Tuning a minibinder against a glutamyl-tRNA amidotransferase

The target was glutamyl-tRNA amidotransferase from the Parcubacteria group.

Target sequence: MPIVKDIDTQIPDAMRAKDGARLSALRNLKAAFITEAIALKRTSALSDDAALAVIRRLVKQRKDSAQQFRKGKREELAVAEEVESKILEAFLPAQMSEAEIKKIAEGVKTKLGISDRSKLGQLIGSVMKEMKGRADGAVVKLVVEQLFT

Starting binder: MSEREVRELMREGRRLLRRLRRYGLEELAAAVEAVLRALRRGEVTEESFAFYRDFFREARYVLRRRRRRAQ

Predicted complex (target, then binder):
């Protein structure tokens, strides 16, 4: 199910459960999705890639706000921001560490029988396919390049 | 959608924009402002009108939540 549609199905559930923090996070997220669509001059649902970028931006904003609230000794507000941040993070795929990426890249390299740096692009592409979006392409490229040093 | 409906939506948007700015919801406010510009320029279809109306509804829910926290 597309992420934008998934949010729409979850809002009524949060309302019925009277889960104020979850409802607030979901409503903010939906508004941010539409805000982004308007910025892109669209009136249709965002792609999953664009939706994930919006989610990552909102998570960063909430973490930054929590830090500022703590600097101002506003602990209750900081905690509220962190609760909403964790709700939003649940929509993000788990991000793999460089060590985890390296382990998978080594396995793919061996499986494909690649030992030649001239096939670097093929290996990067295959590793990206194996990751299923759980790793940044720039990080994958860096890690894969290291396998030939 | 009629010119009357567009004018009514614009009035709702202007009220919403003022309140969003009052409560510091600047990203939502910027998007509402962009919609108001599109409506003023006549850049609206039946589909985009419905989309903008739904957006204002969602922005109002966010605003009501922020107002309760400010109390």
């Amino acid at each position: 199910m597309p992420i934008v549609k998934d949010i729409d199905t979850q809002i009524p559930d949060a309302m019925r459960a009277k889960d104020g923090a979850r409802l607030s996070a979901l409503r903010n997220l939906k508004a941010a999705f539409i805000t982004e669509a308007i910025a892109l001059k669209r009136t249709s649902a965002l792609s999953d890639d664009a939706a994930l970028a919006v989610i990552r931006r909102l998570v960063k904003q909430r973490k930054d706000s929590a830090q500022q609230f703590r600097k101002g000794k506003r602990e209750e507000l900081a905690v509220a921001e962190e609760v909403e941040s964790k709700i939003l993070e649940a929509f993000l795929p788990a991000q793999m560490s460089e060590a985890e990426i390296k382990k998978i890249a080594e396995g793919v390299k061996t499986k494909l029988g690649i030992s030649d740096r001239s096939k670097l692009g093929q290996l990067i592409g295959s590793v990206m396919k194996e990751m299923k979006g759980r790793a940044d392409g720039a990080v994958v490229k860096l890690v894969v390049e290291q396998l030939f040093t | 959608m009629s010119e009357r409906e567009v004018r009514e939506l614009m009035r709702e948007g202007r009220r919403l924009l003022r309140r969003l700015r009052r409560y510091g919801l600047e990203e939502l406010a910027a998007a509402v402002e962009a919609v108001l510009r599109a409506l003023r320029r006549g850049e609206v279809t039946e589909e985009s009108f419905a989309f903008y109306r739904d957006f204002f509804r969602e922005a109002r829910y966010v605003l009501r939540r922020r107002r309760r926290r400010a109390q």

All structures and binding outcomes here were computed, not measured.

1. The first mutations to the binder were Glu47Leu and Arg69Gly. Glu47 had grazed target Thr43, and Arg69 had formed a salt bridge with target Glu81. The pair seemed unfavorable to predicted binding. Neither replacement held a contact, and glycine may also have loosened the binder's third helix.

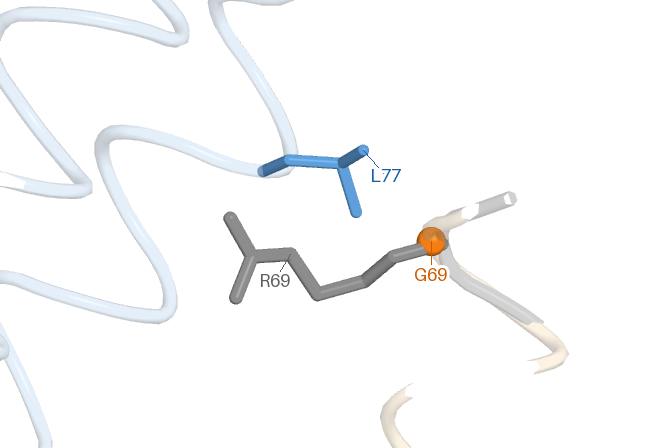
Arg69Gly near target Leu77, with the old binder laid onto the new pose (old side chain gray, new orange, target residues blue). Throughout, dashed lines are the polar contacts of just the one model drawn; some don't hold up in repeat predictions, and the text doesn't count them.

2. Glu27Asp shortened a side chain that brushed target Thr35, Arg57 and Gln61. It was expected to leave the complex about as strong. Asp27 still brushed Thr35 and Gln61, suggesting a peripheral role, while binder Arg69 paired with target Glu84. The starting design remained the incumbent.

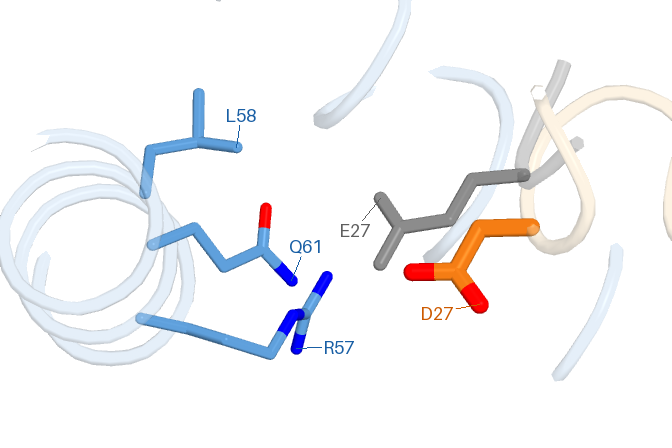
Glu27Asp beside target Arg57, Leu58 and Gln61.

3. Ala31Arg, Tyr52Phe and Phe55Met came together. Ala31 had rested on target Thr35 and Ile38, Tyr52 on Thr43, and Phe55 on Ile34 and Ile38. With these introduced, predicted affinity fell sharply. No reliable pose emerged. Arginine may have crowded alanine's niche, though any of the three could have been responsible.

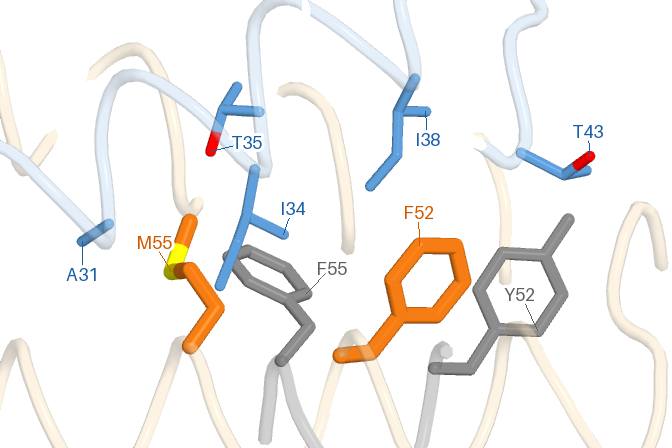
Phe55Met and Tyr52Phe with target Ile34, Ile38 and Thr43.

4. Ser48Thr altered a residue skimming target Thr43, and Val62Arg one lying against target Asn28. With both, the binder's predicted engagement was badly impaired. Its placement became uncertain, perhaps because a long cation fitted poorly near target Arg27.

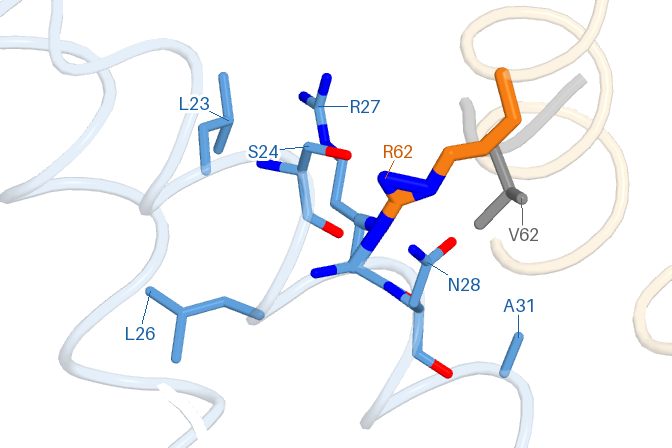
Val62Arg among target Ser24, Arg27 and Asn28.

5. Tyr61His changed the ring lying on target Arg27, and Arg69Ala removed the partner of target Glu81. Together they seemed inconsequential for predicted binding, and the incumbent stayed. His61 kept the Arg27 contact, binder Glu58 gained target Ile34, and binder Val62 left target Asn28. The lost salt bridge appeared dispensable, pointing to glycine or Glu47Leu as the problem in step 1.

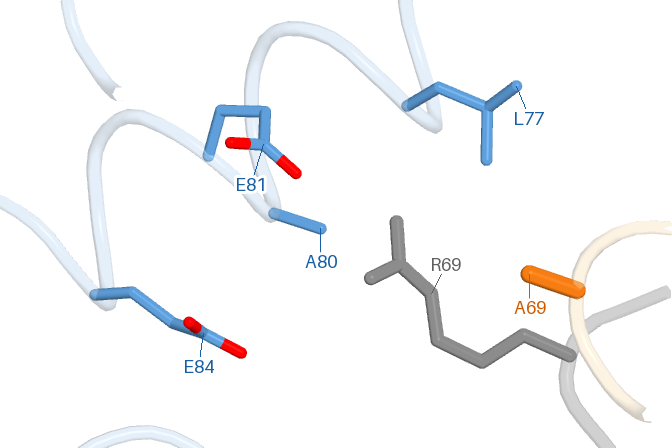
Arg69Ala opposite target Ala80, Glu81 and Glu84.

6. Val35Phe enlarged a residue touching target Ile38, while Glu58Asp shortened one that paired with target Arg27 and leaned on Lys30. The mutations were expected to weaken the complex greatly. No dependable pose was found. Phenylalanine's bulk or aspartate's poor fit to helices could have been the cause.

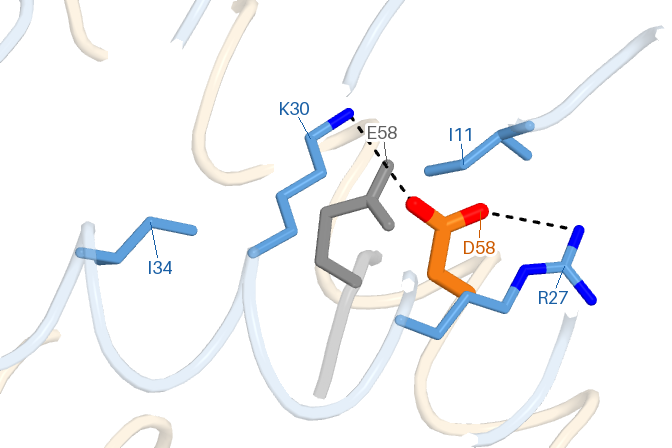
Glu58Asp near target Arg27, Lys30 and Ile34.

7. Glu47Arg reversed a charge at the edge of target Thr43, and Phe55Tyr added a hydroxyl to the ring covering target Ile34 and Ile38. With the two introduced, modelled affinity fell. The pose was too uncertain to show why, although arginine may have been unwelcome near target Arg42.

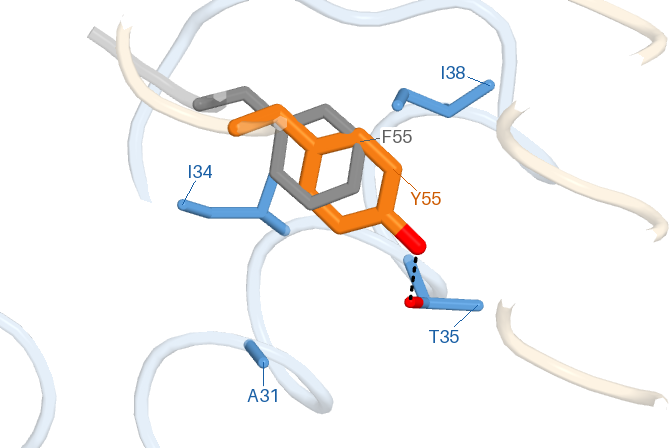
Phe55Tyr against target Ile34, Thr35 and Ile38.

8. Next came Glu27Arg, Leu28Phe and Ala31Gln. Glu27 had lightly touched target Thr35, Arg57 and Gln61, Leu28 had skimmed target Ala31 and Thr35, and binder Ala31 had nestled against target Thr35 and Ile38. Taking on all three severely impaired predicted engagement. The binder had no convincing placement, and as in step 3, a larger residue at position 31 was a suspect.

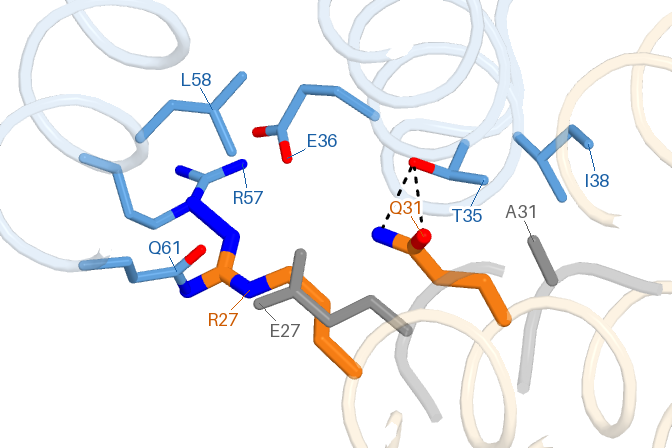
Ala31Gln and Glu27Arg facing target Thr35, Ile38, Arg57 and Gln61.

9. Tyr52Ser, on its own, removed the ring resting on target Thr43. It seemed strongly unfavorable to predicted binding. No trustworthy pose remained, suggesting that the large side chain supported this end of the interface, the binder's own fold, or both.

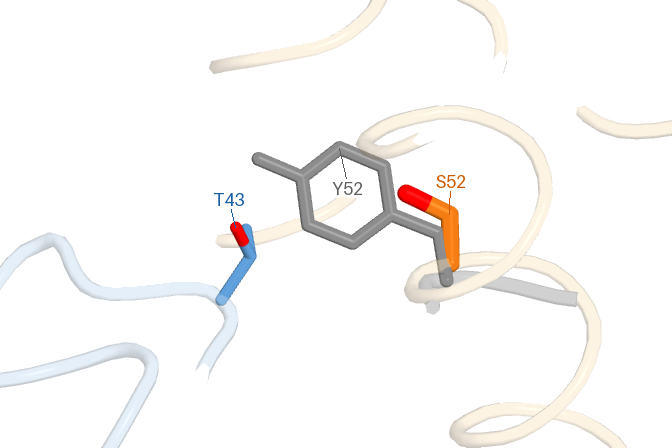
Tyr52Ser near target Thr43, with the variant laid onto the earlier design's pose.

10. Ser2Thr and Asp54Glu changed two residues with no steady hold on the target. They were expected to strengthen the complex, and the variant became the incumbent. Thr2 stayed out of contact, but Glu54 reached target Lys30 and Ile34, forming a salt bridge with the lysine. Its extra methylene probably supplied useful reach, despite bringing its charge near target Asp8.

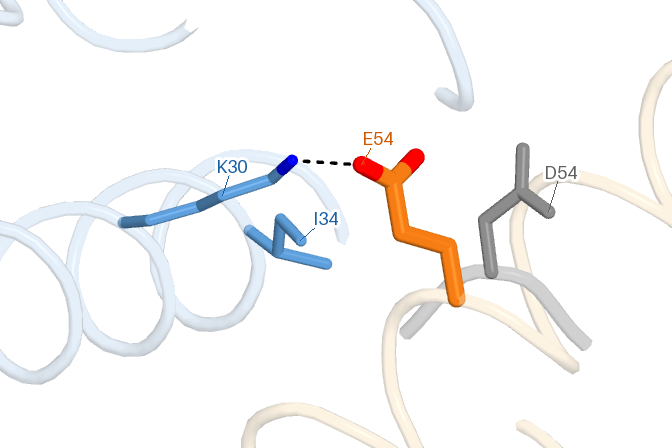
Asp54Glu beside target Lys30 and Ile34.

11. Glu58Phe, Arg65Leu and Arg69Ile swapped charges for hydrophobic groups. Glu58 had paired with target Arg27 and touched Lys30 and Ala31. Arg65 had bonded to target Ser24, Glu81 and Glu84, close to the like-charged Arg62, and Arg69 had paired with Glu81. With all three introduced, predicted affinity dropped steeply. The binder shifted, putting Phe58 on target Ile11, Arg27 and Lys30, Leu65 on target Met15, and Ile69 out of contact. Losing both arginines may have released it from the acidic patch.

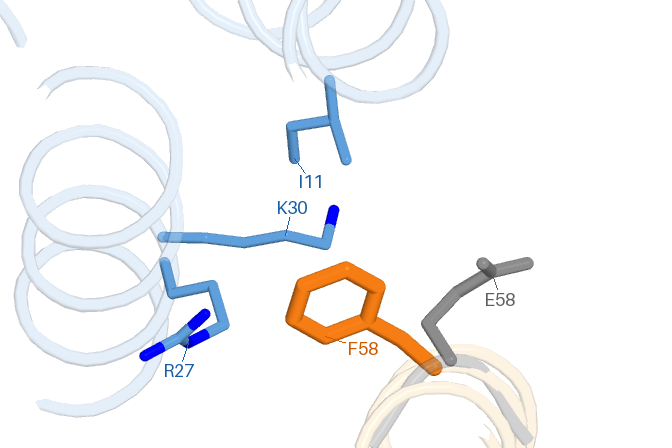
Glu58Phe with target Ile11, Arg27 and Lys30, the old binder laid onto the new pose.

12. This step combined Arg19Leu, Leu28Glu and Phe55Tyr. Arg19 had no steady contact, Leu28 grazed target Thr35, and Phe55 covered target Ile34, Thr35 and Ile38. Predicted engagement was enhanced, making this the incumbent. Tyr55 kept the ring's packing and added a hydrogen bond to Thr35, a plausible source of the gain, while Leu19 and Glu28 added no contacts. Binder Arg69 gained target Glu84, and the backbone of binder Gln71 bonded to target Arg74. Binder Glu54 moved away from target Asp8 and stopped packing on Lys30, and binder Arg65 released target Ser24. In hindsight, Glu47Arg looked the likelier culprit in step 7, though the surrounding sequence differed.

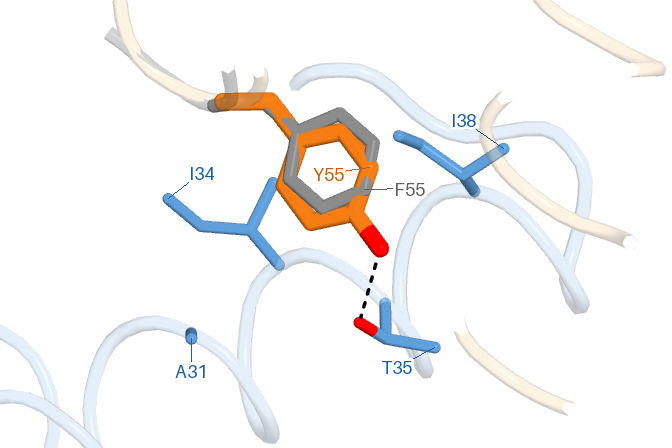
Phe55Tyr with target Ala31, Ile34, Thr35 and Ile38.

13. Tyr61Thr replaced the ring on target Ser24 and Arg27, and Arg69His replaced a partner of target Glu81 and Glu84. The combination seemed highly unfavorable to predicted binding. In an altered pose, Thr61 only grazed target Met15 and His69 held nothing. Since step 5 had tolerated losing Arg69 while keeping a ring at 61, the missing ring was the likelier cause.

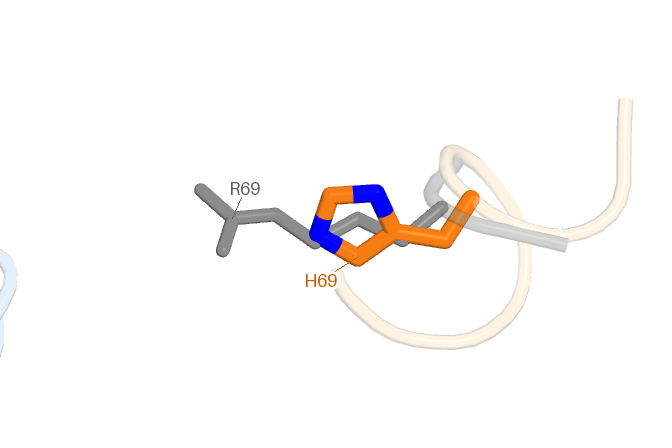
Arg69His, with the old binder laid onto the new pose and no target residue close enough to draw.

14. Arg7Glu flipped a charge with no steady target contact, and Phe51Ile replaced a ring set against target Ile34, Ile38 and Thr43. They were expected to weaken the complex substantially. The pose became unreliable, possibly because isoleucine could not span that patch, though the charge reversal may have contributed.

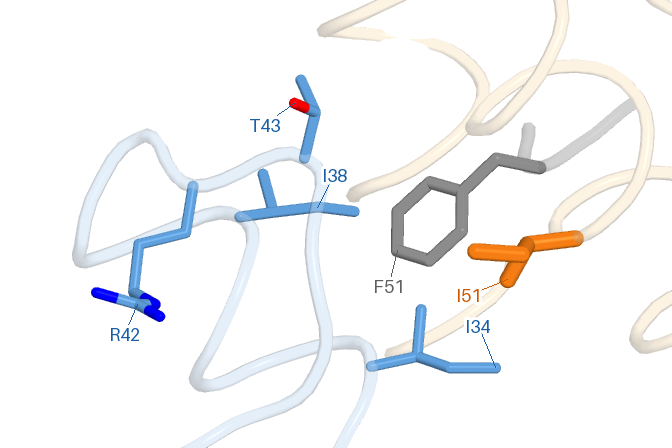
Phe51Ile among target Ile34, Ile38, Arg42 and Thr43.

15. Glu28Val changed a residue skimming target Thr35, and Phe51Gln replaced the same ring as in step 14. With these introduced, computed affinity declined. The binder moved, leaving Val28 brushing target Ala31 and Gln51 without a steady contact. A polar amide was probably a poor cover for the two target isoleucines.

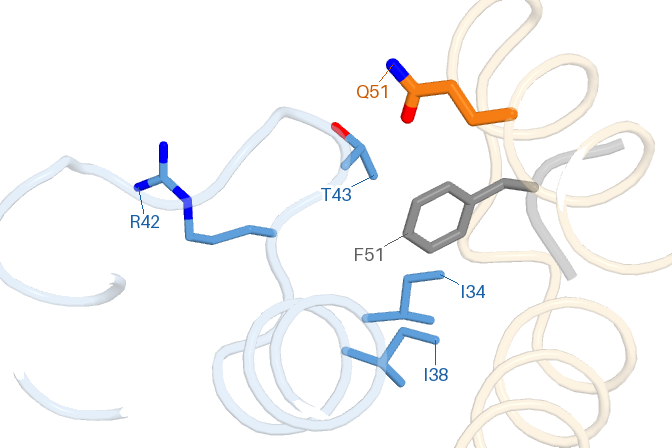
Phe51Gln near target Ile34, Ile38 and Thr43.

16. Glu28Lys reversed the charge beside target Thr35, and Arg65Tyr replaced a residue that bridged target Glu81 and Glu84 near target Arg62. Taking on both greatly impaired predicted engagement. No credible pose was left. Tyrosine could not form those salt bridges, which echoed step 11, although the lysine's share was unknown.

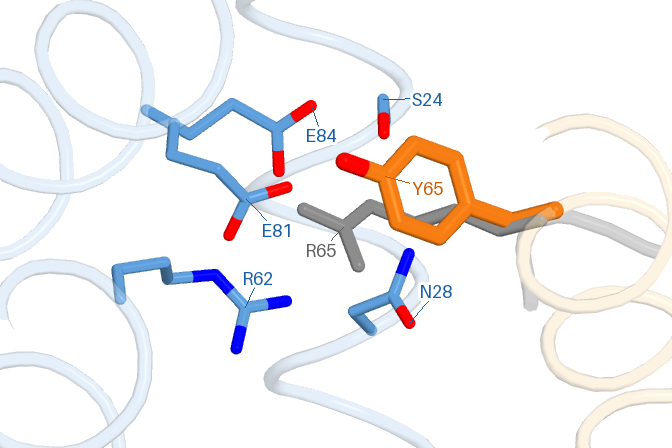
Arg65Tyr near target Arg62, Glu81 and Glu84, with the variant laid onto the earlier design's pose.

17. Glu58Val alone replaced the residue that paired with target Arg27 and lay on Lys30 and Ala31. It seemed favorable to predicted binding and gave a new incumbent. Val58 kept the Lys30 and Ala31 contacts without the salt bridge, suggesting that compact nonpolar packing mattered more here than charge. Binder Glu54 settled back on target Lys30, and binder Arg65 packed against target Asn28 and Arg62. Binder Val35 lost target Ile38, and binder Tyr61 lost target Ser24.

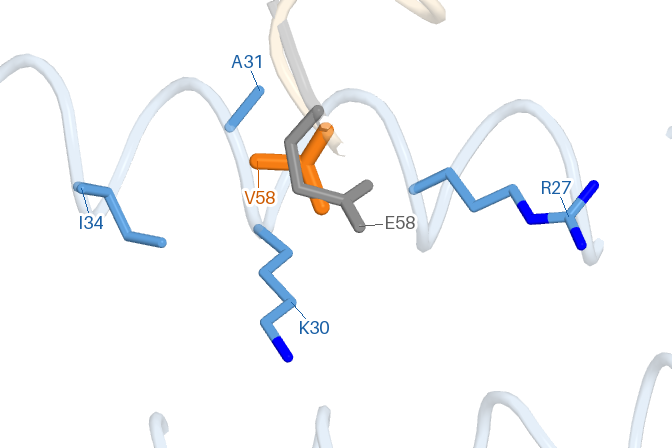
Glu58Val with target Arg27, Lys30, Ala31 and Ile34.

That last incumbent was the best design, carrying Ser2Thr, Arg19Leu, Leu28Glu, Asp54Glu, Phe55Tyr and Glu58Val. It was predicted to bind far better than the start, with a confidently modelled interface.

Final binder: MTEREVRELMREGRRLLRLLRRYGLEEEAAAVEAVLRALRRGEVTEESFAFYREYFRVARYVLRRRRRRAQ

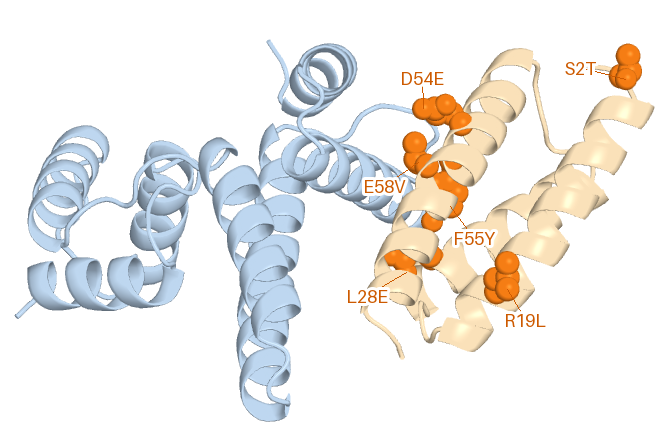
The final complex, with the target pale blue, the binder pale orange and side chains that differ from the start as orange spheres.

The predictions favored covering target Ile34, Thr35, Ile38 and Thr43 with aromatic residues from the binder's third helix: Phe51, Tyr52 and Tyr55, the last also hydrogen-bonding to Thr35. Beside them, they favored a small residue at binder position 31, glutamate at 54 to reach target Lys30, compact valine at 58 over target Lys30 and Ala31, and a ring at 61 against target Arg27. Target Glu81 and Glu84 suited binder arginines, with Arg65 apparently more important than Arg69.

The predictions argued against shrinking Tyr52 to serine. More tentatively, since these mutations came in groups, they discouraged removing the rings at binder positions 51, 55 or 61, adding bulk at 31 or 35, putting arginine at 47 or 62, and giving up the positive charge at 65.